# Mutating a minibinder against an acyl-CoA thioester hydrolase

The starting design is a 92-residue minibinder that lays its third and fourth helices against an acyl-CoA thioester hydrolase from an unclassified Candidatus Kentron. Every structure and binding effect here is a computed best guess, not a measurement.

The target, possibly one domain of the protein: MRVYREDTDDLGIVYYANYLKFMGRARSEWLRNLGFDQTVSMRERNITFVIRKVAVDFLRPARLEDMLIVGATLQGFGPASLHFEQEVSSMTGALLCRGHVRIACVSVDTLRPRRVPRDLMMRF

The starting binder: MTNKEKAKEIRKKFKKIVDKYGLKEKYKKDVDEVYKLLKEAEDQGDEEMLRILDAITEFINEIDNKAREKGEEKAAKELFKLAKFIFLNSPN

Both helices meet the target's Phe77 to Ser81 stretch. On binder helix 3, Leu50 and Asp54 rest against target Pro79 and Ala80, while Glu47 and Glu58 pair with target Arg112 and Arg102. On helix 4, Phe87 reaches from target Pro79 to Met121. Each candidate is made from the parent, the best design so far.

## Ala83Met

If the parent acquires Ala83Met, which way does predicted binding move? Upward, most likely.

On helix 4, methionine only grazes target Phe77, as alanine does, so its own contacts don't explain the gain. Elsewhere, binder Thr57 meets target Pro79, and a backbone hydrogen bond to target Arg115 passes from binder Phe87 to Ser90. The mutation is kept.

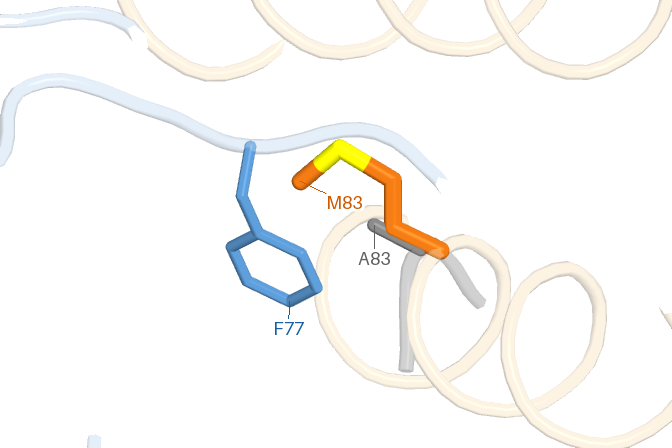
Ala83Met beside target Phe77, with the old side chain gray, the new one orange and the target blue. Throughout, dashed lines are the polar contacts of just the one model drawn; only those that persist from model to model count as bonds in the text.

## Met49Phe

How does Met49Phe rate as a change to binding? Beneficial, the prediction says.

Neither side chain at this helix 3 position keeps a target contact, and binder Phe87 loses touch with target Phe77. The ring may help the binder's own packing, but that is a guess. This candidate becomes the parent.

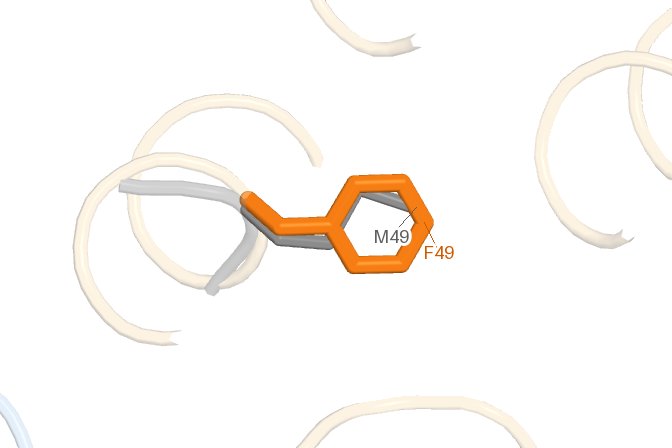
Met49Phe, with no target residue near enough to draw.

## Leu50Gln

Does Leu50Gln push expected affinity up or down? Down.

Leucine nestles against target Pro79, Ala80, Pro113 and Arg114, whereas glutamine merely brushes target Arg115. The binder shifts, and its Glu47 salt bridge breaks. A polar amide probably suits this proline-rich patch poorly, and leucine stays.

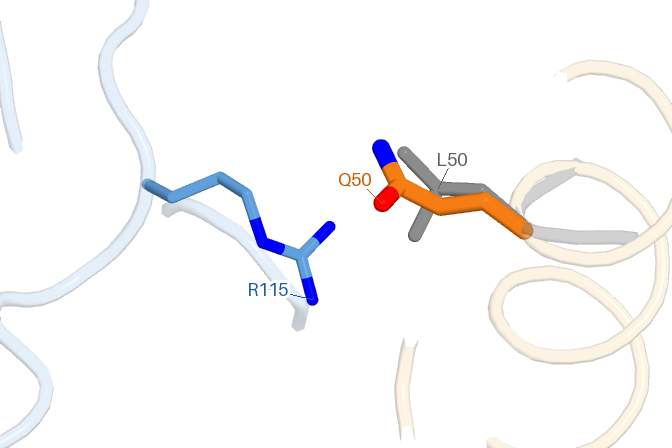
Leu50Gln near target Arg115, with the old binder overlaid on the new pose.

## Asn61Ser

Is modelled binding lower or higher after Asn61Ser? Lower.

From helix 3, the parent's asparagine touches target Gly76 and hydrogen-bonds to the backbone of target Phe77. Serine hardly reaches either, so it seems too short for the job. The parent stands.

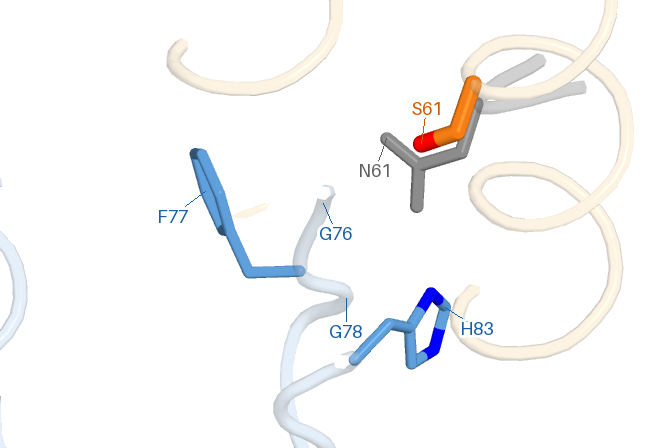
Asn61Ser with target Gly76, Phe77, Gly78 and His83.

## Glu47Asp + Leu53Lys

Suppose the parent takes on Glu47Asp + Leu53Lys: where does predicted binding go? Sharply downward.

Binder Glu47 contacts target Arg112 and Pro113, and Leu53 skims target Pro79. Neither replacement holds a contact, the pose moves, and binder Leu50 loses much of its packing. A charge beside that nonpolar patch may be disruptive, though this pair cannot separate the two effects. Both mutations are dropped.

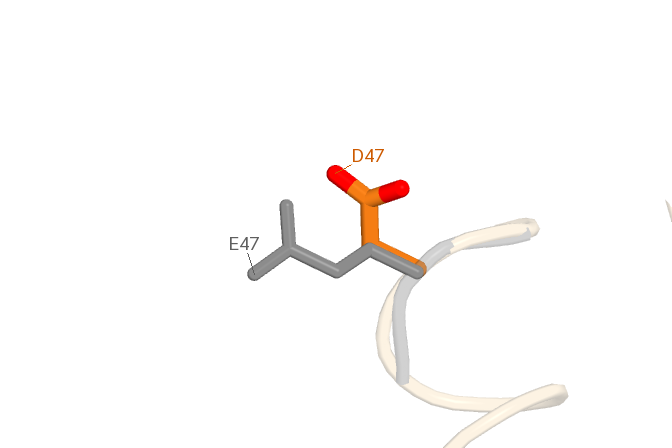
Glu47Asp, with the old binder overlaid on the new pose and no target residue within drawing range.

## Glu48Asn + Phe87Tyr

What is the verdict on Glu48Asn + Phe87Tyr? Most likely beneficial to computed binding.

Binder position 48, on helix 3, has no lasting target contact either way. Tyr87 keeps phenylalanine's packing, adds target Met122, and hydrogen-bonds to target Arg115 and the backbone of Val116 and Arg118. Binder Met83 and Lys84 also settle against target Phe77. The new hydroxyl is a tempting explanation, but neither mutation is tested alone. Both carry forward.

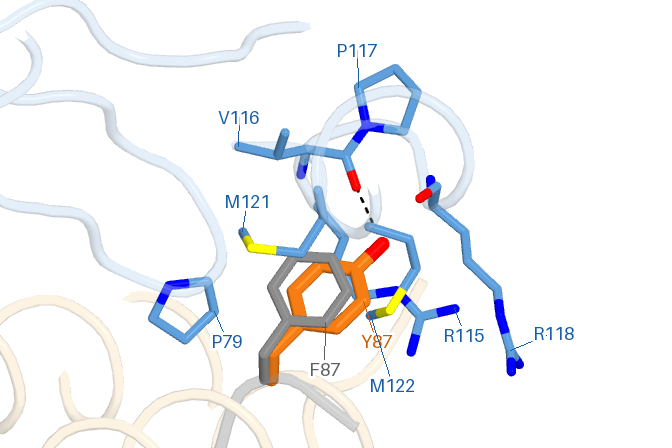
Phe87Tyr among target Pro79, Arg115 to Arg118, Met121 and Met122.

## Leu53Val + Ile86Asn

Would Leu53Val + Ile86Asn raise or lower affinity? The prediction lowers it a long way.

Valine, like leucine, only skims target Pro79. On helix 4, Ile86 packs against that proline, while asparagine scarcely meets it, and binder Glu47 also loses its salt bridge. Thinner nonpolar cover around the proline is a plausible cause, with the blame unassigned. Neither mutation is kept.

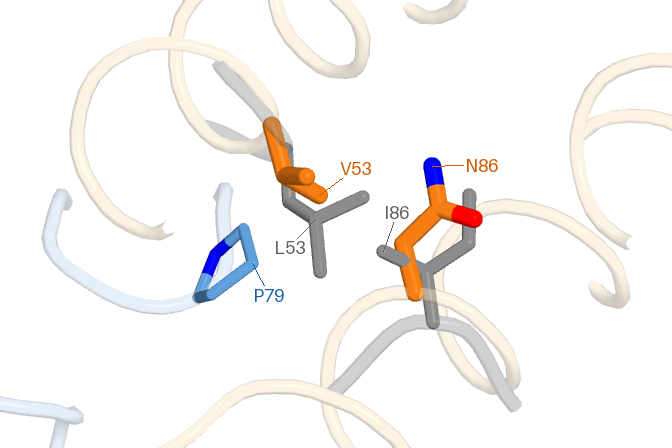
Leu53Val + Ile86Asn around target Pro79.

## Glu47Asp

Is predicted binding higher or lower with Glu47Asp alone? Lower.

Aspartate preserves the salt bridge to target Arg112 but gives up glutamate's packing on that arginine and on target Pro113. The extra methylene apparently matters even when the charge is unchanged, so glutamate remains.

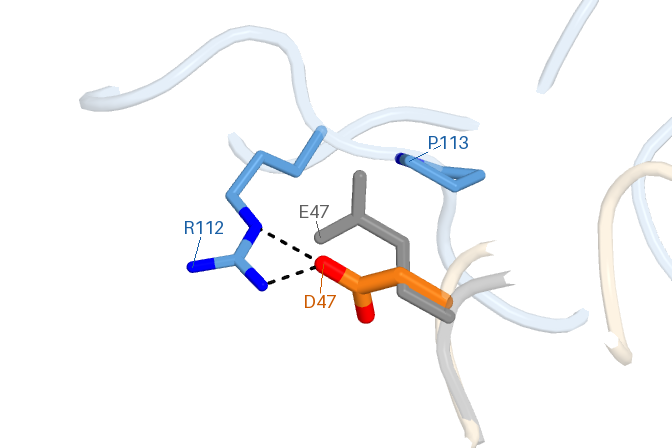
Glu47Asp beside target Arg112 and Pro113.

## Tyr87Ala

If the parent picks up Tyr87Ala, which way does modelled binding move? Probably nowhere; it stays about flat.

Of tyrosine's broad network, alanine retains only target Met121. Binder Leu88 gains contacts with target Arg118 and Met121, which may compensate, although binder Asn61 and Ile86 lose contacts. A well-connected residue is evidently not always indispensable. With no gain, the parent keeps tyrosine.

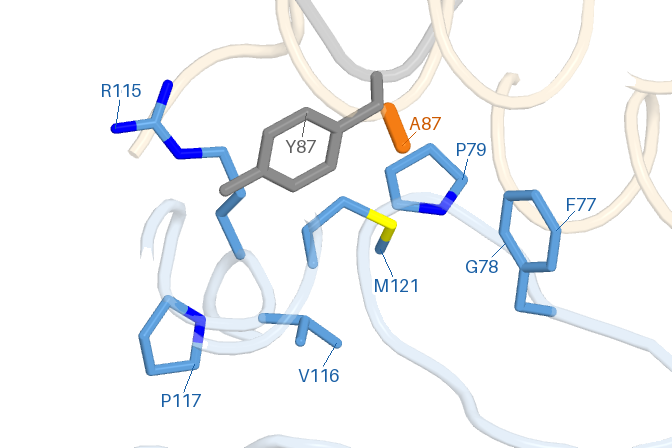
Tyr87Ala with target Phe77 to Pro79, Arg115 to Pro117 and Met121.

## Lys84Tyr

How should we rate Lys84Tyr for binding? Harmful, by the prediction.

On helix 4, lysine lies against target Phe77 and Met121 and hydrogen-bonds to the target backbone at Met121 and Phe124. Tyrosine touches only target Met122. A rigid ring probably cannot mimic a flexible chain tipped with an amine, and lysine stays.

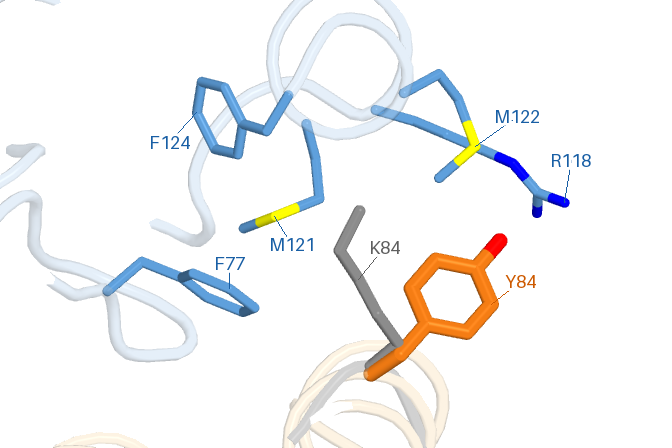
Lys84Tyr among target Phe77, Arg118, Met121, Met122 and Phe124.

## Tyr87Leu

Does Tyr87Leu send computed affinity up or down? Far down.

Leucine still packs into much the same site but makes none of tyrosine's hydrogen bonds, and binder Lys84 loses its bonds to the target backbone. Alanine also lacks tyrosine's bonds and is tolerated, so their loss cannot be the whole story. Perhaps the branched shape disturbs its neighbors. The candidate is set aside.

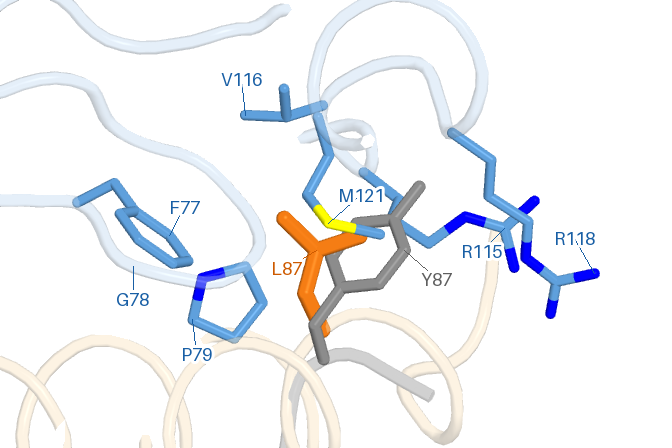
Tyr87Leu with target Phe77 to Pro79, Arg115, Val116, Arg118 and Met121.

## Ser90Trp

After Ser90Trp, is expected binding lower or higher? Much lower.

In the binder's closing loop, serine sits against target Pro79 and makes a backbone hydrogen bond to target Arg115. With tryptophan, the binder cannot be placed reliably, so its contacts are unknown. The bulky ring may simply not fit. Serine stays.

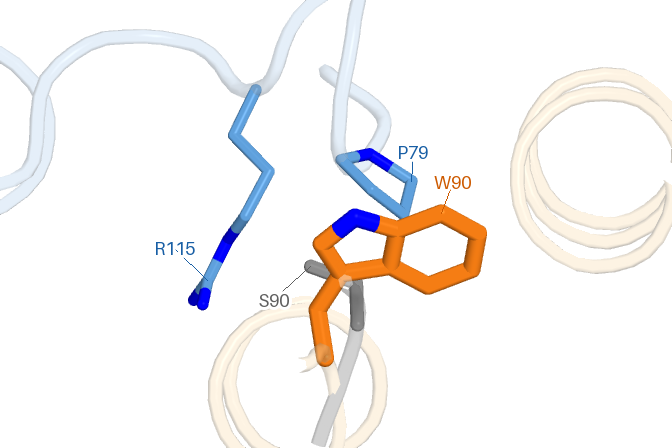
Ser90Trp near target Pro79 and Arg115.

## Met83Phe + Tyr87Met

Where would Met83Phe + Tyr87Met take predicted binding? Steeply downward.

Phe83 touches target Phe77 just as methionine does. Met87 reaches target Phe77 to Pro79 and Met121 but lets go of Val116, Arg118 and Met122, while binder Arg51, Thr57 and Asn61 each lose packing. The pair may unsettle how both helices sit, and neither mutation can be singled out. The parent is unchanged.

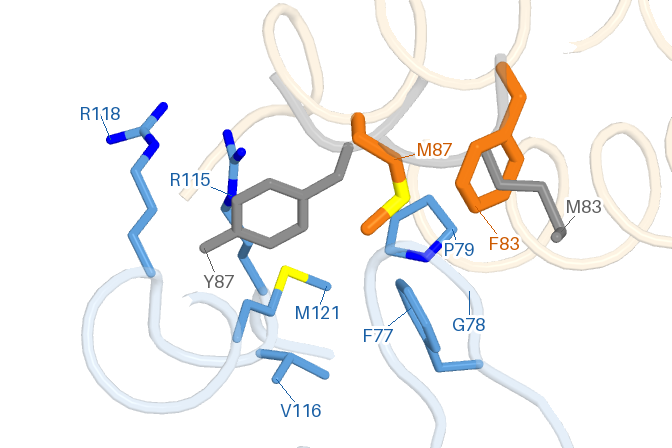
Met83Phe + Tyr87Met with target Phe77 to Pro79, Arg115, Val116, Arg118 and Met121.

## Asp54Asn + Asn61Ser

How does Asp54Asn + Asn61Ser rate? Most likely harmful to modelled binding.

Asn54 retains most of aspartate's contacts but loses target Gly78 and the bond to target Ser81's backbone. Ser61 trades target Gly76 and Phe77 for His83. Since Asn61Ser hurts an earlier parent by itself, the share due to Asp54Asn is unclear. Both are discarded.

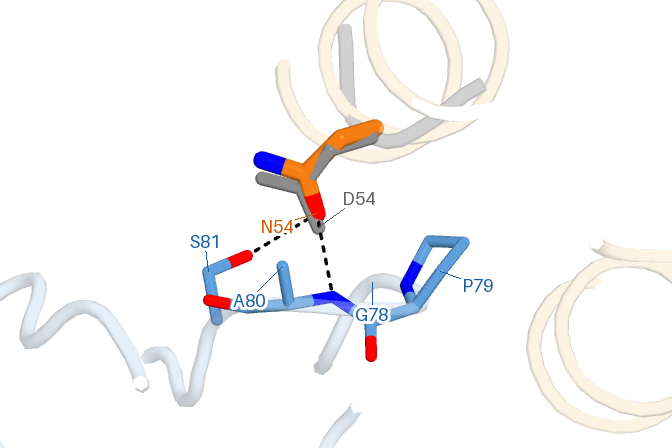
Asp54Asn against target Gly78, Pro79, Ala80 and Ser81.

## Thr57Gln

Does Thr57Gln move predicted affinity up or down? Down.

On helix 3, threonine rests on target Gly78 and Pro79. Glutamine keeps both and adds packing and a hydrogen bond at target Phe77, so the contacts don't explain the decline. Ordering a longer side chain may carry a cost. Threonine remains.

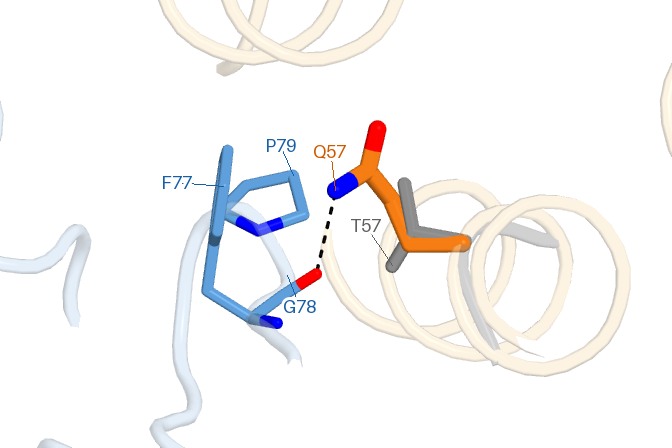
Thr57Gln beside target Phe77, Gly78 and Pro79.

## Glu58Asp

Is computed binding lower or higher after Glu58Asp? Neither; it is essentially the same.

The shorter acid still pairs with target Arg102 and adds a hydrogen bond to target His83. Length seems to matter less here than at binder position 47. The parent is retained.

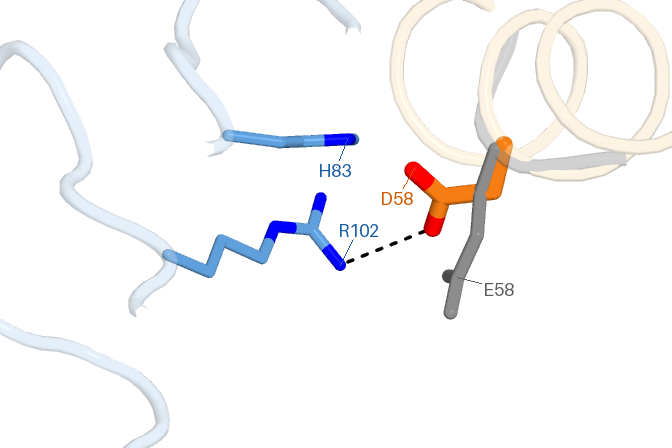
Glu58Asp with target His83 and Arg102.

## Ala83Met + Met49Phe + Glu48Asn + Phe87Tyr

The best design carries these four mutations. It is predicted to bind far better than the start, with a confidently modelled interface.

Its sequence: MTNKEKAKEIRKKFKKIVDKYGLKEKYKKDVDEVYKLLKEAEDQGDENFLRILDAITEFINEIDNKAREKGEEKAAKELFKLMKFIYLNSPN

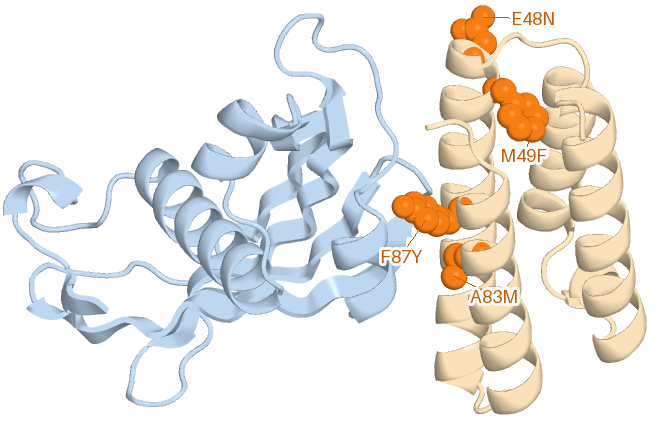
The final complex, with the target pale blue, the binder pale orange and the mutated side chains as orange spheres.

## What this target wants

The predictions favor nonpolar cover around target Phe77 and Pro79, supplied by binder Leu50, Phe80, Met83 and Ile86, with compact Thr57 and Ser90 alongside. They also favor side chains that reach the target's backbone, as binder Asp54, Asn61 and Lys84 do. Acids meet the target's arginines: glutamate at binder position 47, and either acid at 58.

Binder position 87 does well with tyrosine and tolerates alanine, but fares badly with leucine. Phenylalanine is preferred at 49 despite having no steady target contact. The predictions argue against glutamine at binder positions 50 or 57, shortening 47 or 61, and large rings at 84 or 90. Polar residues at 53 and 86 also look risky, though that evidence comes only from paired mutations.